Q: The target is a bacterial DUF1330 domain-containing protein, with this sequence: MNQAKVFIVNSTSEADYKVYFVNFESDQKNHQLIAGGKLVKSKSEANVKVFMAKFSSDADIKIMRKNFPK

The starting binder is a nanobody, numbered sequentially along its chain: EVQLVESGGGVVQPGGSLRLSCAASGFTISNYNMLWYRQAAGIERELIASILPEVTPYIVDSVKGRFTISRDNSENTMYLQMNSLRAEDTGLYYCAARGAGSYYGGDEDSGYWGQGTLVTVSS

Folding the sequences together gives this model.
């Protein structure tokens, strides 16, 4: 599988997925979409764009910080 | 004008199959993340499937192996094939298009949304 190349965007309409940080592995949801990937510096390098959601109920992906791309 | 129209919903027996369609007009889907959400009564909508512009499908674990998402850019349409349906799959199924850029100012649920198509799984 190709590694996720993640770019963080400032609007939900630009994002492929909405992401929320959780504290426990059992609370993660759909995290395989981005876990183990890397942050990239531009949209053109990204294969997935994410928006950091304000609330867990808005999120498509729930992920522990240790699993979030760096 | 921009429109996403879902179709293919209906009443089906447990174990049955349905194919949902999401036809787009007023824009082309080729550069969009196309998504299916499901909403049961009294529950918030949940992501169930998505397919990125490069045809990289994702299906959530609860329906993996039973549902398949695909897109046909030449028909400007996305599909959700649902097999082995169960009562818990009952709900309103929405398609959405996001990820291609700003549409109208960055609201929390911005992007294009359909009206939904109802799937009822009952004997």
């Amino acid at each position: 599988m190709n590694q996720a190349k993640v770019f963080i965007v400032n609007s939900t309409s630009e994002a492929d997925y909405k992401v929320y940080f959780v504290n426990f592995e059992s609370d993660q949801k759909n995290h395989q979409l981005i876990a183990g990937g890397k942050l990239v510096k531009s949209k053109s390098e990204a294969n997935v764009k994410v928006f950091m959601a304000k609330f867990s109920s808005d999120a498509d992906i729930k992920i522990m910080r240790k699993n979030f791309p760096k | 004008e921009v429109q996403l129209v879902e179709s293919g919903g209906g009443v089906v027996q447990p174990g049955g199959s349905l194919r949902l369609s999401c036809a787009a007009s007023g824009f082309t889907i080729s550069n969009y993340n196309m998504l299916w959400y499901r909403q049961a009564a009294g529950i918030e909508r949940e992501l169930i499937a998505s397919i990125l512009p490069e045809v990289t499908p994702y299906i959530v674990d609860s329906v993996k192996g039973r549902f398949t998402i695909s897109r046909d850019n030449s028909e400007n349409t996305m599909y959700l094939q649902m097999n082995s349906l169960r009562a818990e799959d009952t709900g309103l199924y929405y398609c959405a298009a996001r990820g291609a850029g700003s549409y109208y100012g960055g609201d929390e649920d911005s992007g294009y949304w359909g009206q939904g198509t109802l799937v009822t799984v009952s004997s």

All structures and outcomes here are computed predictions, untested by experiment.

Is the binder's G106A variant predicted to strengthen or weaken binding to the target?

A: Neither; predicted binding stays about the same. G106 in CDR3 only grazes target S13, and alanine finds no lasting contact. A salt bridge from binder E46 to target K29 disappears at little apparent cost. The starting binder remains the reference, the best design so far.

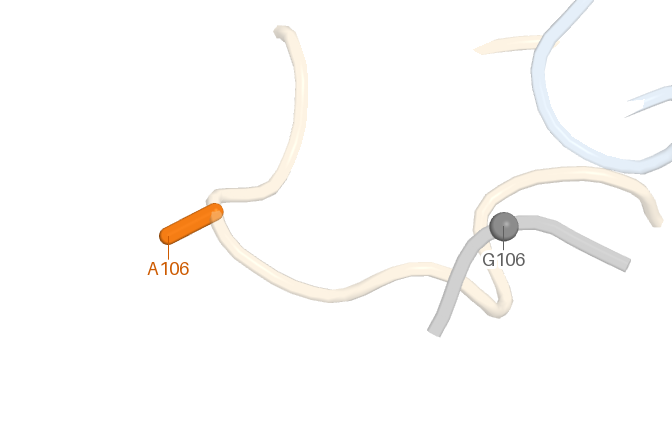
G106A, with the old binder laid onto the new pose, the old side chain gray and the new one orange; target residues, blue in close-ups, are too distant to appear. Here and below, any dashes link polar atoms that lie close in one sampled model; the text counts only contacts that most of the models share.

Q: What does G106P with D109K do to the strength of the complex?

A: It is predicted to strengthen it, and this variant becomes the reference. These CDR3 residues previously brush target S13 and T12, respectively, and neither replacement has a steady partner. The pose shifts: binder R98 gains a hydrogen bond to target A15's backbone, binder E54's backbone bonds to target N2, and binder N33 moves its bond from target D16's backbone to its side chain. Binder L52 stops packing against D16, and binder E46 loses its bridge to target K29. The benefit seems indirect, and neither mutation can be credited alone.

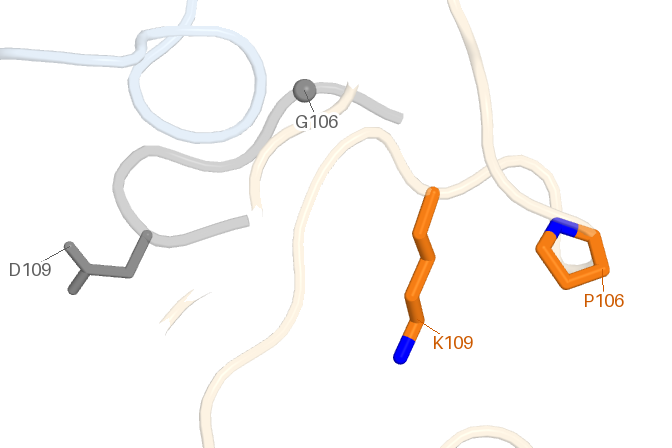
G106P and D109K, with the old binder laid onto the new pose and no target residue near enough to draw.

Q: Does R98Y disrupt the binder's association with the target?

A: Yes, predicted association is severely disrupted. R98 in CDR3 hydrogen-bonds to target A15's backbone and rests against target D16, whereas the tyrosine variant has no reliable pose. A flexible, positive side chain probably suits this acidic patch better than a ring.

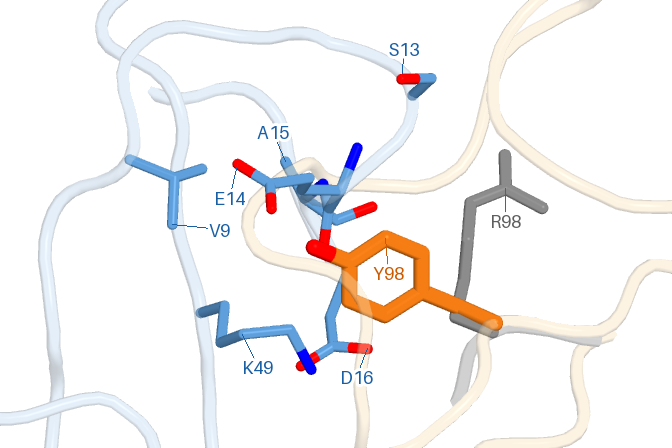
R98Y laid onto the earlier pose, with target V9, S13, E14, A15, D16 and K49.

Q: Is Y58T predicted to strengthen or weaken binding?

A: Predicted to weaken it greatly. Y58 in CDR2 hydrogen-bonds to target N30 and Q32 and packs against N30 and L33. With threonine, the binder's placement is uncertain, so it is unclear whether losing those contacts causes the drop.

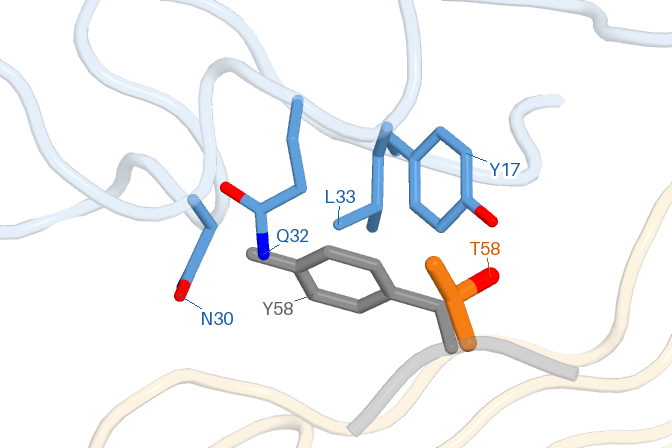
Y58T with target Y17, N30, Q32 and L33.

Q: What does N33F do to the strength of the complex?

A: It weakens the modelled complex sharply. N33 in CDR1 sits against target D16 and hydrogen-bonds to it, while the variant has no dependable pose. Phenylalanine cannot donate that bond and may crowd the site.

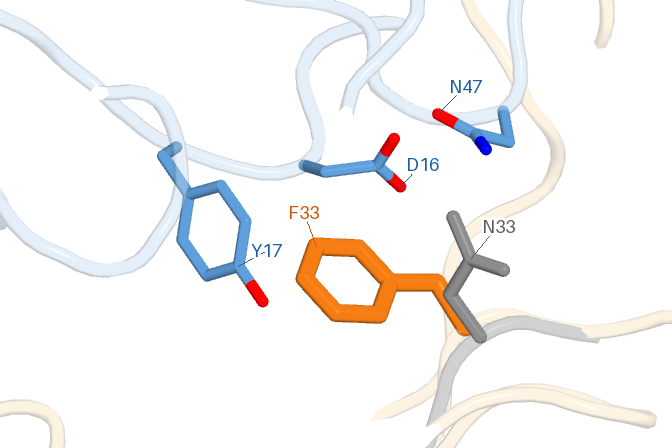
N33F laid onto the earlier pose, with target D16, Y17 and N47.

Q: Does T56V disrupt association with the target?

A: Yes, the predicted disruption is large. T56 in CDR2 only skims target M1, yet the variant cannot be placed with confidence. Valine swaps a hydroxyl for a methyl at similar size, so polarity may matter, but the contacts do not explain the loss.

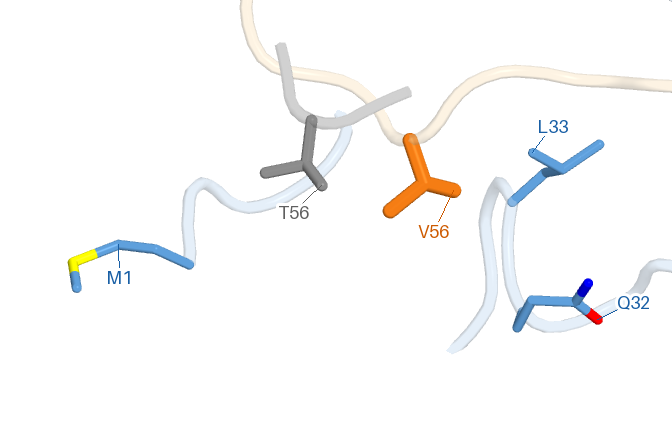
T56V with target M1, Q32 and L33.

Q: Is G101P expected to strengthen or weaken binding?

A: Expected to weaken it greatly. The backbone of G101 in CDR3 hydrogen-bonds to target K49, and no clear pose emerges with proline. Its ring restricts the backbone and may prevent the loop shape that makes this bond.

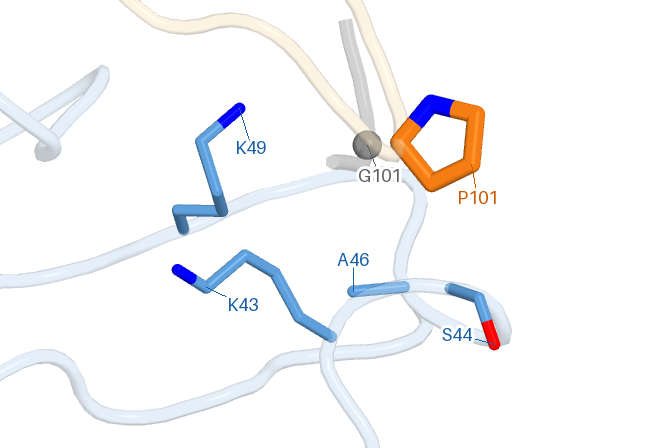
G101P with target K43, S44, A46 and K49.

Q: What does T56F do to the strength of the complex?

A: It makes the predicted complex much weaker. Threonine's light touch on target M1 gives way to an uncertain pose. Both valine and phenylalanine remove the hydroxyl, hinting that this CDR2 position prefers a polar residue, though no contact shows why.

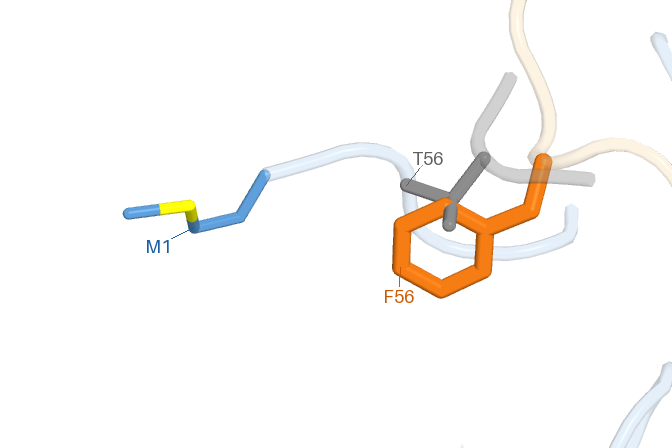
T56F with target M1.

Q: Does R98Q with S110G disrupt association?

A: Yes, computed association suffers heavily, with no trustworthy pose. In the reference, binder R98 engages target A15 and D16, while S110, also in CDR3, hydrogen-bonds to target S13's backbone and lies against target E14. Glutamine lacks arginine's charge and glycine lacks serine's hydroxyl; either change could contribute.

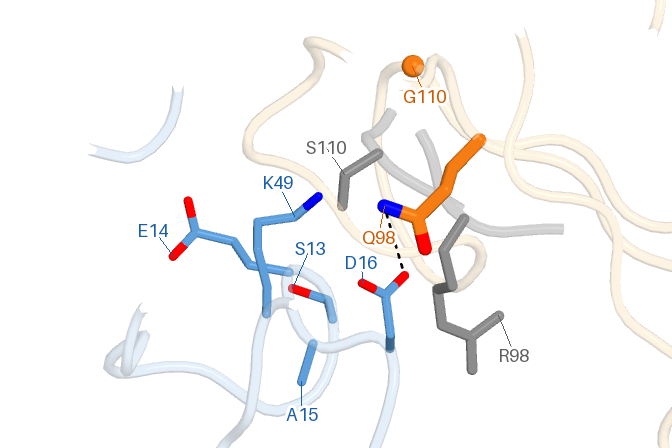
R98Q and S110G with target S13, E14, A15, D16 and K49.

Q: Is G99L predicted to strengthen or weaken binding?

A: Predicted to weaken it by a wide margin. G99 in CDR3 hydrogen-bonds to target K49 through its backbone, and the leucine variant has no settled pose. The loop may depend on glycine's small size or backbone freedom.

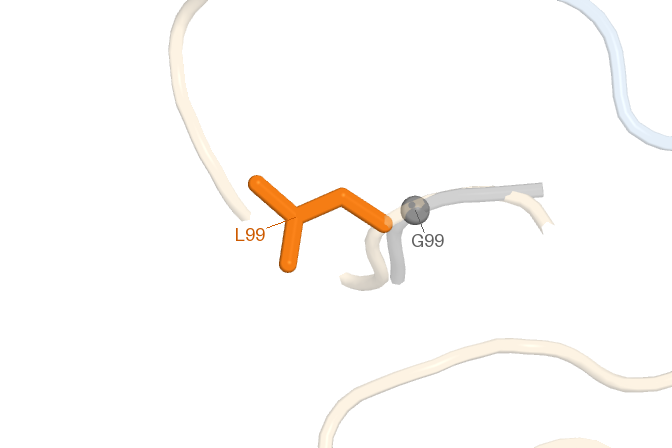
G99L, with no target residue close enough to show.

Q: What does G99D with S110F do to the strength of the complex?

A: It is predicted to weaken it. The original CDR3 residues meet target K49 through G99 and target S13 and E14 through S110. Both replacements add bulk, and phenylalanine removes a hydroxyl, but the pose is too uncertain to assign new contacts or divide the blame.

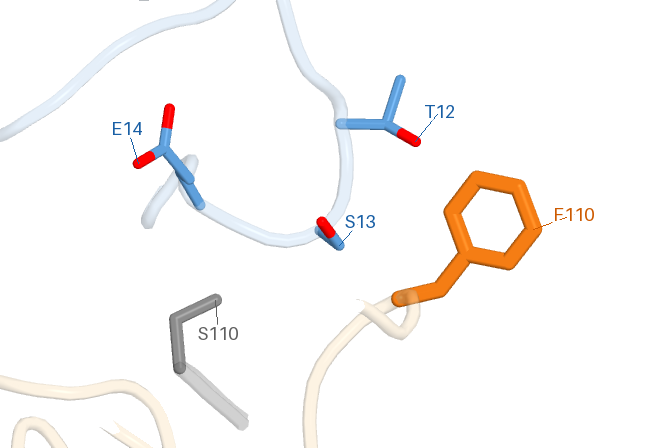
S110F laid onto the earlier pose, with target T12, S13 and E14.

Q: Does G99D alone disrupt association?

A: Yes, predicted association is weaker. D99 keeps the backbone bond to target K49, but hydrogen bonds from binder G101 to K49 and from binder Y104 to target E14 are lost. G99D is thus harmful without S110F. Together with G99L, this suggests that a side chain here disturbs the surrounding loop.

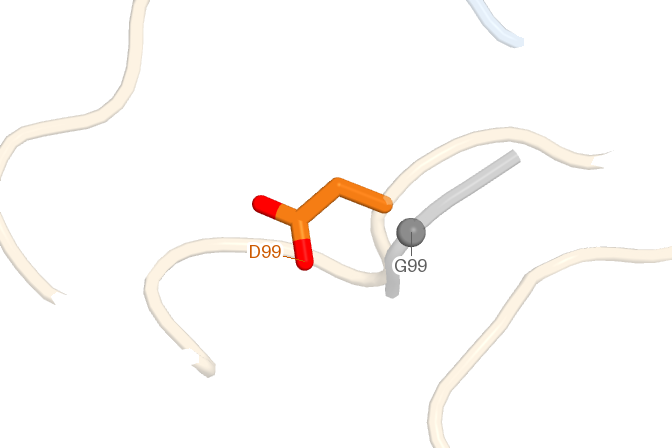
G99D, with no target residue within drawing range.

Q: Is R98P predicted to strengthen or weaken binding?

A: Predicted to weaken it severely. Arginine's contacts with target A15 and D16 give way to an unreliable pose. Proline may distort CDR3, and like tyrosine and glutamine it removes the positive charge beside D16.

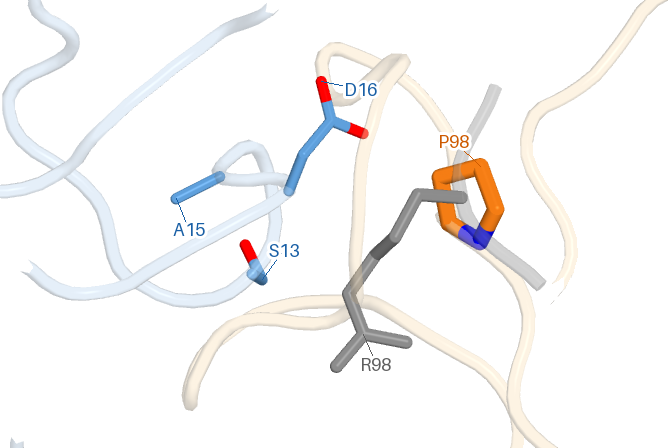
R98P laid onto the earlier pose, with target S13, A15 and D16.

Q: What does N33F with S110G do to the strength of the complex?

A: It greatly weakens the computed complex and leaves its arrangement unclear. The mutations remove the CDR1 side chain that bonds to target D16 and the CDR3 hydroxyl that bonds to target S13. N33F is already very damaging alone, so the cost of S110G remains unknown.

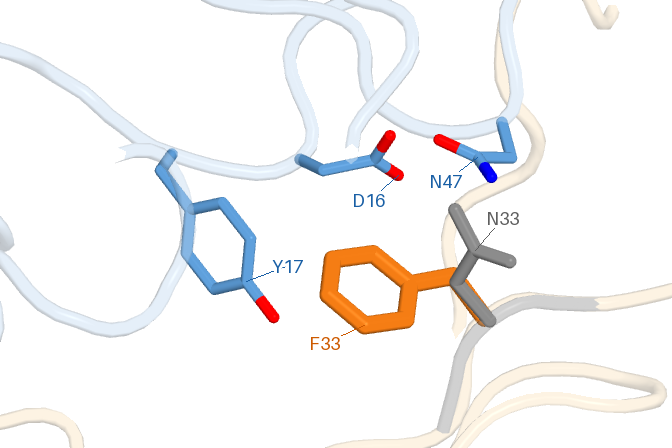
N33F laid onto the earlier pose, beside target D16, Y17 and N47.

Q: Does N33S disrupt association?

A: No, predicted association is about the same, and the reference keeps N33. Serine preserves the hydrogen bond to target D16. Binder L52 gains packing against target D16, Y17 and V48, while binder R98 loses its packing against D16 and binder G101 its bond to target K49. Set beside N33F, this suggests that the position needs a small hydrogen-bond donor.

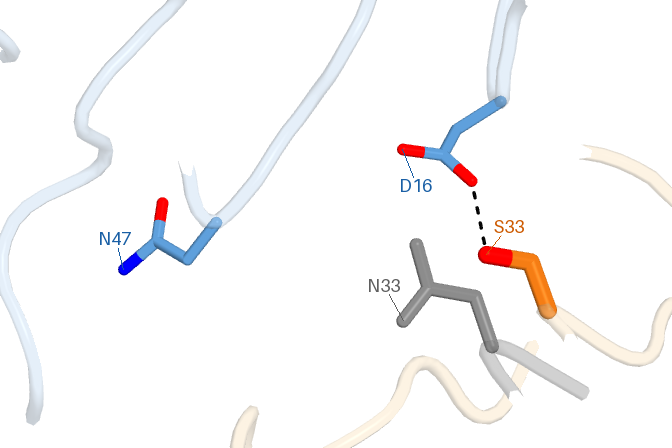
N33S with target D16 and N47.

Q: Is L52F predicted to strengthen or weaken binding?

A: Predicted to strengthen it greatly, so L52F joins G106P and D109K in the reference. Leucine at this CDR2 position makes only glancing contact with target Y17, N47 and V48. Phenylalanine packs against target D16 and Y17, although binder S50 loses its packing against Y17. The broad ring probably fills space that leucine leaves open.

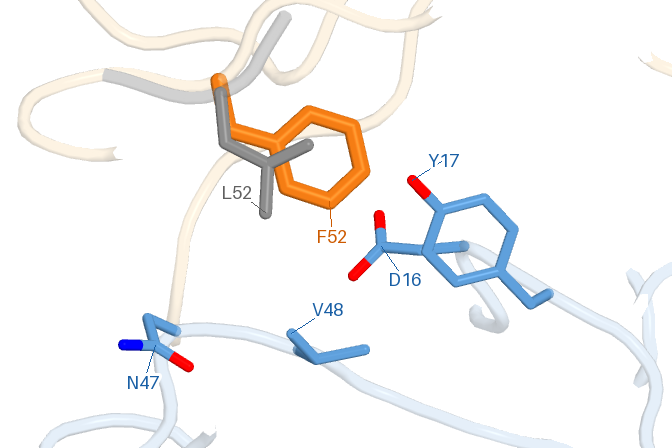
L52F with target D16, Y17, N47 and V48.

Q: What does Y58G do to the strength of the complex?

A: It strengthens the modelled complex and is carried into the reference. Glycine gives up tyrosine's hydrogen bonds and packing with target N30 and Q32 and merely brushes target L33. Binder L35 also loses its packing against target Y17, and binder Y37 its contacts with target D60. In exchange, binder N33 bonds to target N47's backbone, binder S50 regains packing against Y17, and binder F52 reaches target V48.

Removing the side chain may let CDR2 settle differently. Y58T also removes the ring, but it leaves a branched side chain and comes in a binder without F52; either difference could explain the opposite outcomes.

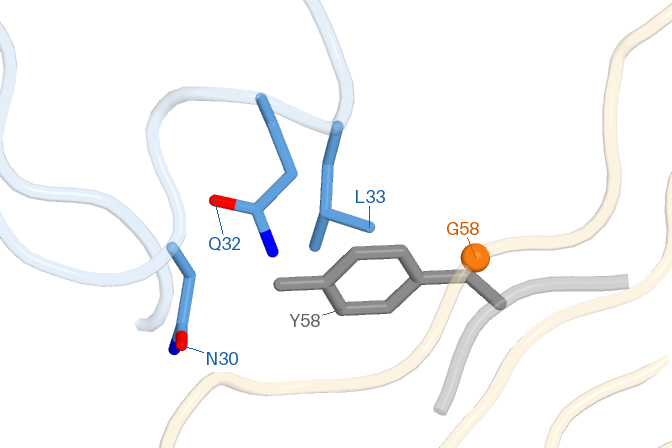
Y58G with target N30, Q32 and L33.

Q: Does E54D disrupt association?

A: No, predicted association is essentially unaffected, and the reference keeps E54. This CDR2 glutamate lightly touches target M1, N2, Q3 and N47, and aspartate does likewise except at M1. Shortening a loosely engaged side chain while keeping its charge seems to matter little.

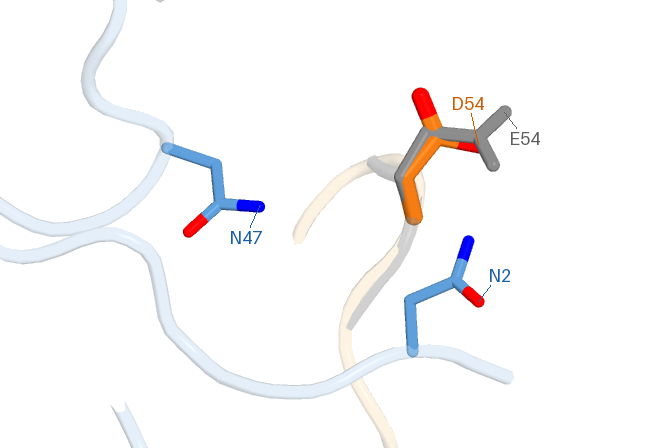
E54D with target N2 and N47.

Q: Which design is best overall?

A: The one carrying L52F, Y58G, G106P and D109K, which has a confidently modelled interface and is predicted to bind far better than the start. Its sequence is: EVQLVESGGGVVQPGGSLRLSCAASGFTISNYNMLWYRQAAGIERELIASIFPEVTPGIVDSVKGRFTISRDNSENTMYLQMNSLRAEDTGLYYCAARGAGSYYGPDEKSGYWGQGTLVTVSS

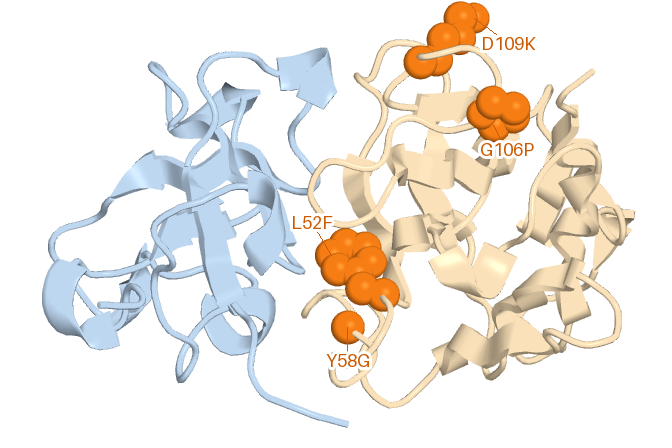
The whole final complex, with the target pale blue, the binder pale orange and the side chains that differ from the start as orange spheres.

Q: What does this target want from a binder?

A: The predictions favor a mix of polar contacts and packing around target D16 and Y17. That means an aromatic ring at binder position 52, reaching target V48 as well; a small hydrogen-bond donor at 33; and arginine at 98, lying against D16 and bonding to target A15's backbone. Binder S50 and L47 also meet Y17, though no variant tests them.

Along the edges, they favor glycine at binder 99, whose backbone bonds to target K49, and keeping G101 and T56. With F52 present, glycine is preferred to tyrosine at 58, and binder I59, V60 and D61 cover the patch around target N30 and Q32. Binder P106 and K109 help as a pair, apparently indirectly.

They disfavor a bulky ring at binder 33, hydrophobic replacements at 56, added side chains at 99, proline at 101 and replacing R98. Threonine at 58 also fares badly, at least alongside L52.